The target was the mycobacterial cidal antitoxin MbcA from Mycobacterium tuberculosis.

Target sequence: MGVNVLASTVSGAIERLGLTYEEVGDIVDASPRSVARWTAGQVVPQRLNKQRLIELAYVADALAEVLPRDQANVWMFSPNRLLEHRKPADLVRDGEYQRVLALIDAMAEGVFV

Starting nanobody, numbered sequentially along the chain: ELQLVESGGGLVQAGGSLTVSCAASGDFFELFRMGWSRQAPGKERELVAEINVIGRTSYADTVKGRFTISRDNAKNTLYLQMNSLKPEDTAMYYCAARLALGPGGFDHWGQGTQVTVSG

This is the structural model for those sequences.
């Protein structure tokens, strides 16, 4: 089981990045209703949704170390020159979260991004 | 229900090296920030190293350059490599965890493993 861990993780990502349920759903390919049920601990995400939630959690935890909440939200949803002018949120949706993490890691080490 | 069990402690000569390990049981190890704390007799518990979910590390000044924290998510295991050990490193070493995106500080702890550094 793992409903409490995943529910807390989804809620934490929302809180750290100022996400709406719709925005989480867009990233993880789920309806806002499903996201609400996960945060309430009512259901366990399906296999694909769980994978994307874990990947989003990695990004949210990493980004919270380098940017405050309002800046982190803006960063996630703004086209980024180093990502071929794609939004970091779109890369996470498309399964390219490791590229997003690499950029966050560069930011944490003081590399200008 | 992440459960933590430390191992690898023992007696070592000053200047020597030792690796302690922490085996985690339970799901979702990869979602936890992990750390090592230590407590010497008569002293307060001190966080010596921390590693986040993507592998970024931080260290107490007293161990920087001598200790290396690492994790292996495939094995649900946390490590602390301790080099250039000094008698003041003698302590009970505790593995610690917190859910990375959860509230609060470290709230999962092991029983500890004793490291004793003789001069």
């Amino acid at each position: 089981m793992g409903v409490n861990v995943l529910a807390s993780t989804v809620s934490g990502a929302i809180e750290r990045l100022g996400l709406t349920y719709e925005e989480v759903g867009d990233i993880v390919d789920a309806s806002p209703r499903s996201v609400a049920r996960w945060t309430a601990g009512q259901v366990v995400p399906q296999r694909l949704n769980k994978q994307r939630l874990i990947e989003l959690a990695y990004v949210a935890d990493a980004l919270a170390e380098v940017l405050p909440r309002d800046q982190a939200n803006v960063w996630m949803f703004s086209p980024n020159r180093l990502l071929e002018h794609r939004k970091p949120a779109d890369l996470v949706r498309d399964g390219e979260y490791q590229r997003v993490l690499a950029l966050i890691d560069a930011m944490a080490e003081g590399v200008f991004v | 229900e992440l459960q933590l069990v430390e191992s690898g402690g023992g007696l070592v000569q000053a200047g020597g090296s030792l690796t302690v390990s922490c085996a985690a049981s339970g799901d979702f190890f990869e979602l936890f920030r992990m750390g090592w704390s230590r407590q010497a007799p008569g002293k307060e518990r001190e966080l010596v190293a921390e590693i986040n979910v993507i592998g970024r590390t931080s260290y107490a000044d007293t161990v920087k350059g001598r200790f290396t924290i690492s994790r292996d998510n495939a094995k649900n295991t946390l490590y602390l490599q301790m080099n250039s050990l000094k008698p003041e490193d003698t302590a009970m070493y505790y593995c610690a965890a917190r859910l990375a995106l959860g509230p609060g500080g470290f709230d999962h702890w092991g029983q500890g493993t004793q490291v004793t550094v003789s001069g």

All structures and changes in binding were computed predictions, not laboratory measurements.

## Mutant 1: E30S, L101A

The predicted interaction of the E30S/L101A variant lost strength against the starting design, which remained the baseline. In CDR3, Leu101 had nestled among the target's helical residues Thr9, Gly12, Ala13, Arg16, Ala57, Ala60 and Asp61. The binder now adopted a different pose, with alanine against target Tyr58 and Asp61. In CDR1, Ser30 grazed target Tyr97, whereas Glu30 had rested on Tyr58.

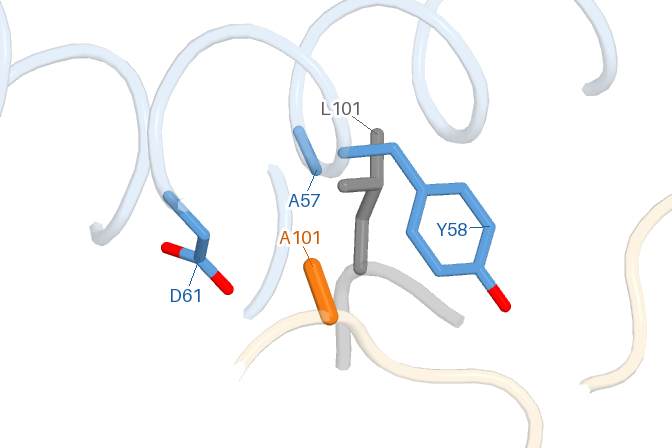
L101A near target Ala57, Tyr58 and Asp61, with the old binder laid onto the new pose (old side chain gray, new orange, target residues blue). In every panel, a dashed line is a polar contact in that particular model; a bond that most other predictions lack is treated as absent in the text.

## Mutant 2: L101A

Bearing L101A alone, the binder was predicted to bind far less strongly, and the substitution was dropped. No reliable pose emerged. Trimming leucine to a methyl group probably removed a hydrophobic anchor on which the starting design depended.

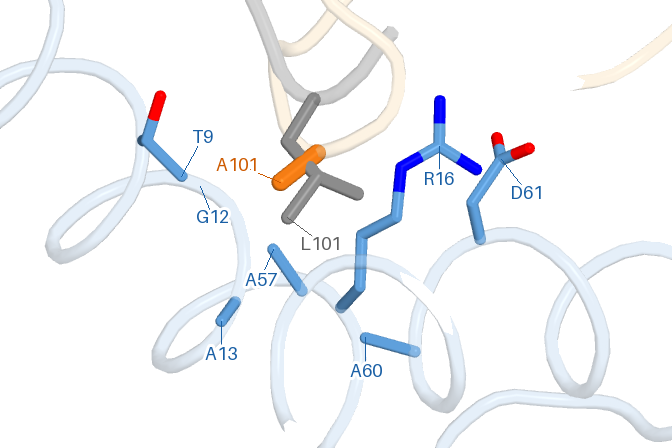
L101A among target Thr9, Gly12, Ala13, Arg16, Ala57, Ala60 and Asp61.

## Mutant 3: F28T, E30R, R56I

F28T, E30R and R56I made predicted binding far weaker and were discarded. Binder Phe28 had covered target Gly2, Val5 and Leu6, Glu30 had met target Tyr58, and Arg56 in CDR2 had only skimmed target Asp105 and Ala108. Lost aromatic surface or altered charge could have contributed, but no dependable pose remained to examine.

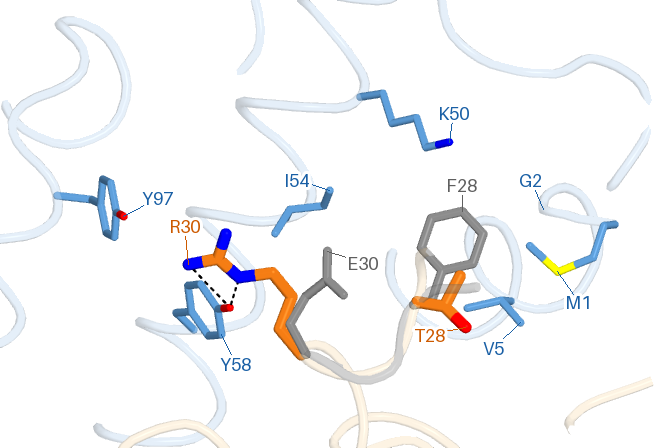
F28T and E30R with target Gly2, Val5, Ile54 and Tyr58.

## Mutant 4: E30L, L99S

E30L with L99S appeared highly detrimental to modelled binding, so the baseline stood. Glu30 had lain against target Tyr58, and Leu99 in CDR3 against target Ser8. Serine offers less nonpolar surface than leucine, but the mutant could not be placed with confidence, and neither substitution could be singled out.

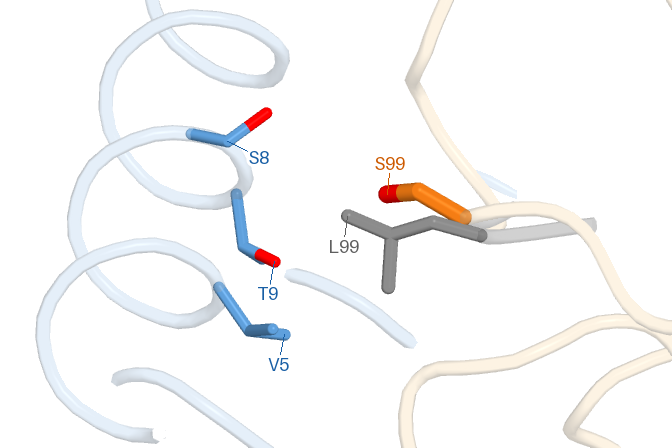
L99S beside target Val5, Ser8 and Thr9.

## Mutant 5: F28W, R33N

The F28W/R33N variant's engagement with the target was predicted to intensify, and it became the baseline. Trp28 kept phenylalanine's contact with target Val5 and exchanged Gly2 and Leu6 for Leu48, Lys50, Leu53 and Ile54. Binder Arg33 had formed salt bridges with target Asp61 and Glu65, whereas Asn33 only brushed Asp61. Binder Glu30 also gained target Ile54, while Ala100 left target Asp61. The larger ring may have suited this mostly aliphatic patch, although its effect was not separated from that of R33N.

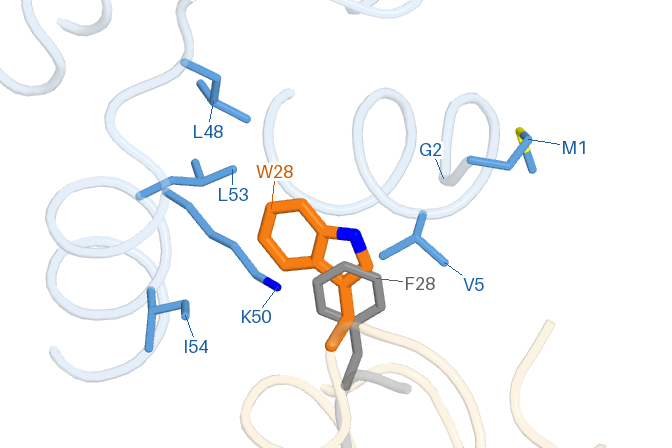
F28W with target Gly2, Val5, Leu48, Lys50, Leu53 and Ile54.

## Mutant 6: W28Q, I54M

The W28Q/I54M variant, set against the baseline, was a far weaker predicted binder and was not kept. Trp28 had occupied the patch around target Leu53, while the binder's Ile54 in CDR2 had touched target Tyr58, Ala62 and Leu101. Polar glutamine and flexible methionine may have fitted these surfaces poorly, but there was no trustworthy pose to confirm it.

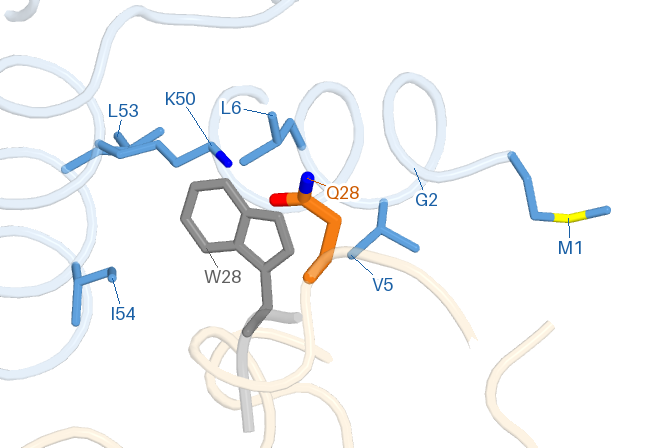
W28Q near target Val5, Lys50, Leu53 and Ile54.

## Mutant 7: V53W, I54M, A100Y

The modelled interaction of the V53W/I54M/A100Y variant lost much of its strength, leaving the baseline unchanged. Binder Val53 had sat against target Tyr58 and Asp61, its neighbour Ile54 had shared Tyr58, and the Ala100 backbone had hydrogen-bonded to target Arg16. The pose became uncertain, perhaps because two bulky rings crowded a close-fitting surface.

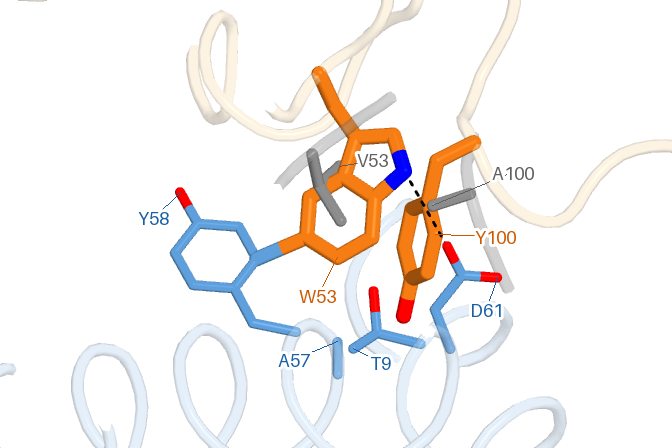
V53W and A100Y with target Thr9, Ala57, Tyr58 and Asp61.

## Mutant 8: V53F, A100D, L101W

Bearing V53F, A100D and L101W, the binder was expected to bind far less strongly, and all three were dropped. The replaced residues had contacted target Tyr58, Arg16 and the hollow around Gly12 and Ala57, respectively. Tryptophan may have been too large for the space leucine had filled, though no reliable pose showed which change mattered.

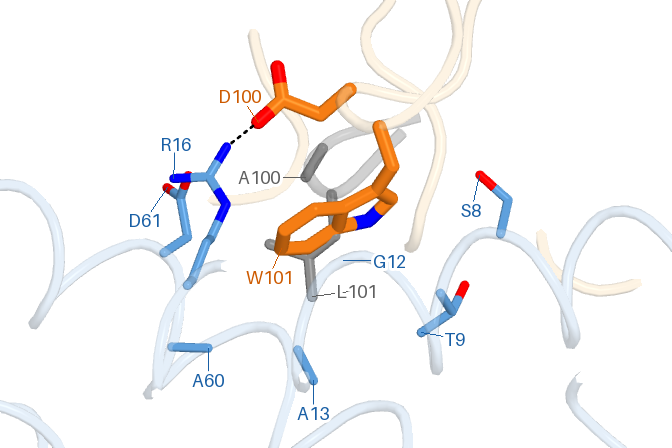
L101W and A100D near target Thr9, Gly12, Arg16 and Asp61.

## Mutant 9: W28T, L31I, L101A

W28T, L31I and L101A made predicted binding slightly stronger, and all were carried forward. In a shifted pose, Thr28 touched target Met1 instead of the tryptophan's patch, and Ile31 in CDR1 kept leucine's contacts with target Thr9 and Ile54. Ala101 covered less surface, lying against target Gly12 and Ala57, but its backbone hydrogen-bonded to Asp61 as well as Arg16.

Binder Asp27 reached target Val5 and Asn52 hydrogen-bonded to target Tyr58, while Ala100 lost its bond to target Arg16. The new contacts may explain why L101A was tolerated here, unlike in the starting design.

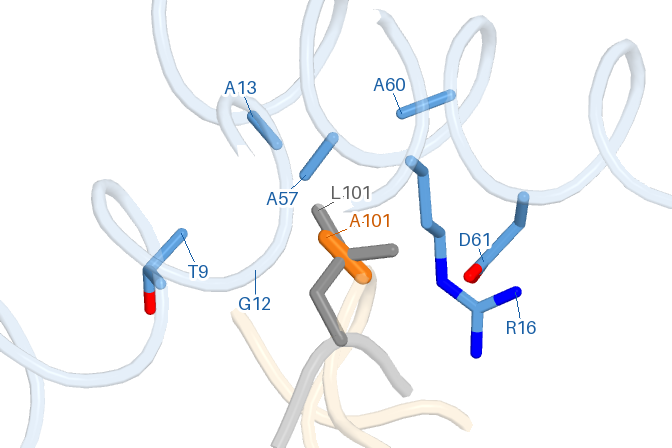
L101A with target Gly12, Arg16, Ala57 and Asp61.

## Mutant 10: F32Y, S58T, G102L

F32Y, S58T and G102L together appeared strongly detrimental to computed binding and were rejected. Binder Phe32 had contacted target Val5, binder Ser58 had no consistent partner, and the Gly102 backbone had hydrogen-bonded to target Arg16. Glycine permits backbone angles that leucine disfavors, so CDR3 may have been distorted, but the pose was too uncertain to tell.

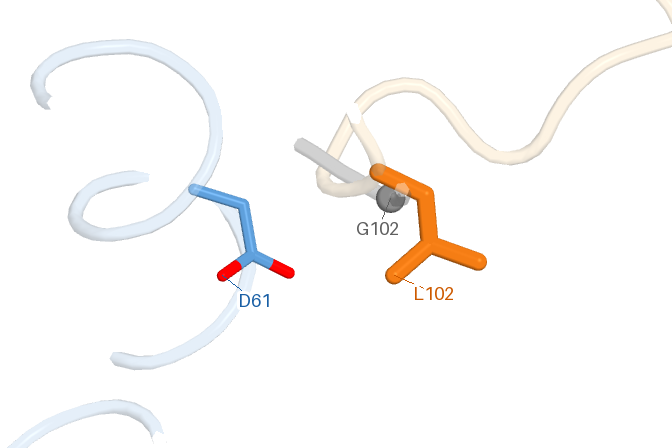
G102L and target Asp61, with the old binder laid onto the new pose.

## Mutant 11: E30W, R56D, G102E

The E30W/R56D/G102E variant's predicted engagement faded sharply, and the baseline held. Binder Arg56 had formed a salt bridge with target Asp105, a hydrogen bond with Tyr58 and a contact with the target's Leu101. Aspartate there would plausibly repel Asp105. However, Glu30 had touched target Ile54 and Gly102 had bonded to target Arg16, so without a credible pose the cause stayed open.

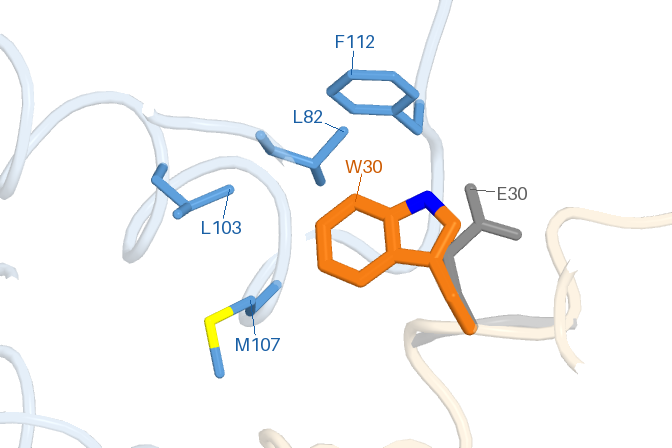
E30W with target Leu82, Leu103, Met107 and Phe112, the old binder laid onto the new pose.

## Mutant 12: T28I, N33R, A101L

The T28I/N33R/A101L variant was a weaker predicted binder than the baseline and was set aside. The pose shifted, and binder residue 28 moved from target Met1 to Leu6. Arg33 replaced asparagine's hydrogen bond to target Asp61 with salt bridges to Asp61 and Glu65, and Leu101 refilled its hollow. Elsewhere, binder Glu30, Ile31 and Asn52 traded contacts with target Ile54, Thr9 and Tyr58 for Tyr58, Val5 and Glu65, respectively. These contacts did not readily explain the decline.

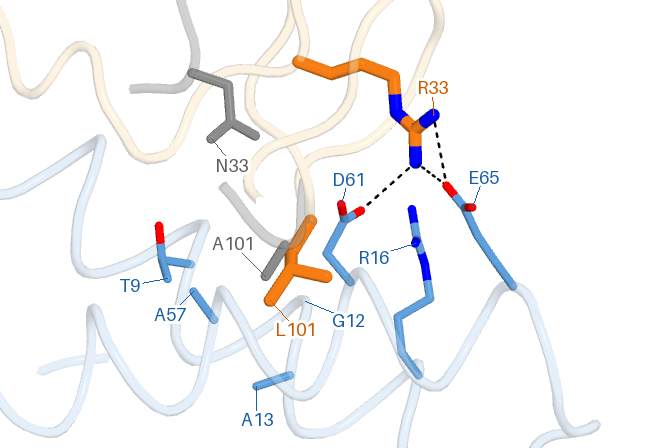
A101L and N33R with target Gly12, Arg16, Ala57, Asp61 and Glu65.

## Mutant 13: A101V, F106Y

The computed interaction of the A101V/F106Y variant kept roughly the strength of the baseline, which was retained. Val101 added side-chain contacts with target Thr9 and Arg16 but lacked alanine's backbone hydrogen bonds. Binder residue 106 made no lasting contact in either form. Gains such as binder Val53 meeting target Asp61 may have been offset by losses such as Asn52 leaving target Tyr58.

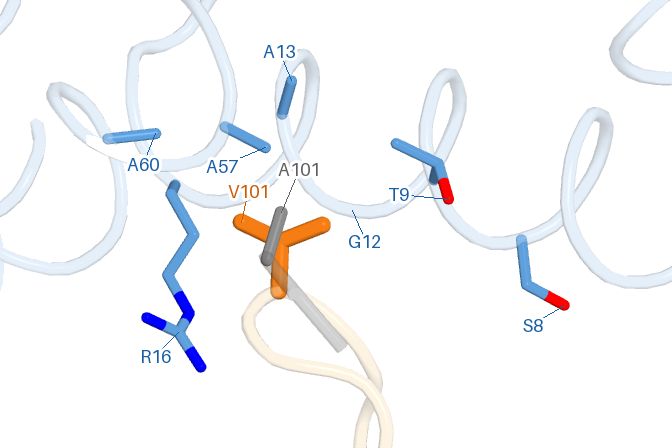
A101V among target Thr9, Gly12, Arg16 and Ala57.

## Mutant 14: A101L

Bearing A101L alone, the binder was predicted to bind more strongly and became the baseline. Beyond target Gly12 and Ala57, leucine reached Thr9, Ala13, Arg16, Ala60 and Asp61, keeping the backbone bond to Arg16. The target's small glycine and alanines probably left a hollow that leucine filled well.

As the pose shifted, binder Asp27 hydrogen-bonded to the target's Gly2 backbone and Thr28 gained target Lys50 and Ile54, while Glu30 left target Ile54 and Asn52 left target Tyr58. This result implicated T28I, N33R or both in mutant 12's decline.

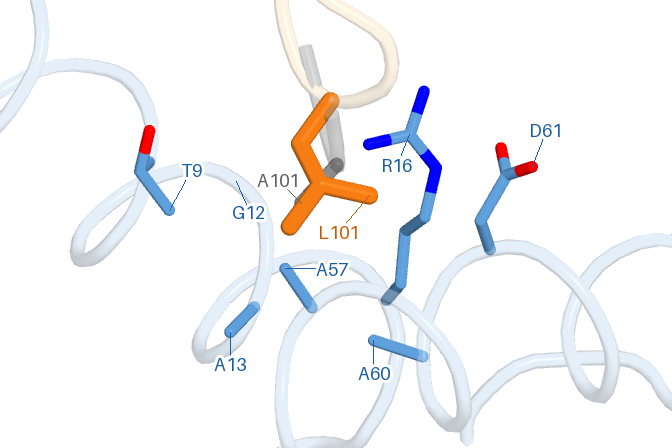
A101L among target Thr9, Gly12, Ala13, Arg16, Ala57, Ala60 and Asp61.

## Mutant 15: F32Y, L101V

F32Y and L101V made predicted binding far weaker and were not kept. Tyr32, like phenylalanine, only grazed target Val5. Val101 retained most of leucine's contacts but lost target Ala60 and the backbone bond to Arg16. Binder Asp27 lost its bond to target Gly2 and Thr28 left target Met1 and Lys50, although binder Ile31 and Asn33 gained contacts. Valine's shorter reach may have mattered, but F32Y, also present in mutant 10, could have shared the blame.

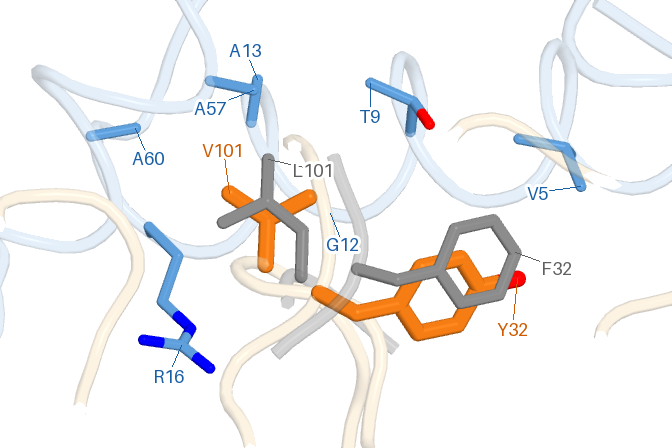
L101V and F32Y with target Val5, Gly12, Arg16, Ala57 and Ala60.

## The design and the target's preferences

Mutant 14 was the best design, differing from the start by F28T, L31I and R33N. It was predicted to bind far more strongly than the start, with moderate confidence in its modelled interface.

Final sequence: ELQLVESGGGLVQAGGSLTVSCAASGDTFEIFNMGWSRQAPGKERELVAEINVIGRTSYADTVKGRFTISRDNAKNTLYLQMNSLKPEDTAMYYCAARLALGPGGFDHWGQGTQVTVSG

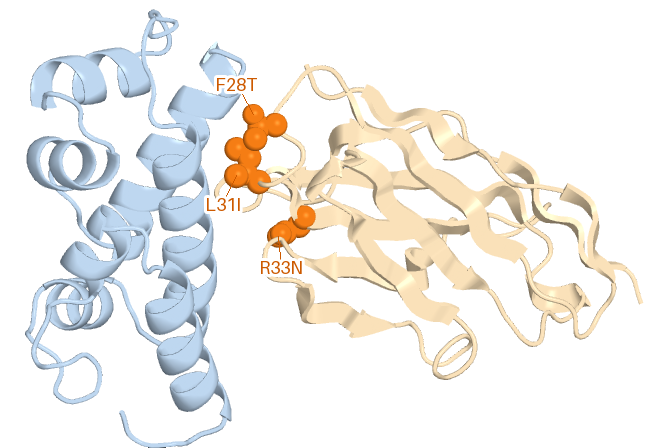
The whole final complex, with the target pale blue, the binder pale orange and side chains that differ from the start as orange spheres.

The predictions favored leucine at binder position 101, filling the hollow lined by target Gly12, Ala13, Ala57 and Ala60, with its backbone bonded to Arg16. Alanine and valine were tolerated only in some backgrounds. Around this anchor, the favored design placed aliphatic side chains on the target's helices: Leu99 on target Val5 and Ser8, Ile31 on target Val5, Thr9 and Ile54, and the CDR2 pair Val53 and Ile54 on target Tyr58. In CDR1, Thr28, Ile31 and Asn33 were favored as a set, supported by hydrogen bonds from Asp27 to the target's Gly2 backbone and from the Glu30 backbone to target Tyr58. Salt bridges from binder position 33 were dispensable.

The predictions disfavored combinations that put large rings at binder positions 53, 100 or 101, introduced Tyr32, Met54, Asp56 or Ser99, or replaced Glu30 or Gly102. None of these substitutions was tested alone, so each remained a tentative warning.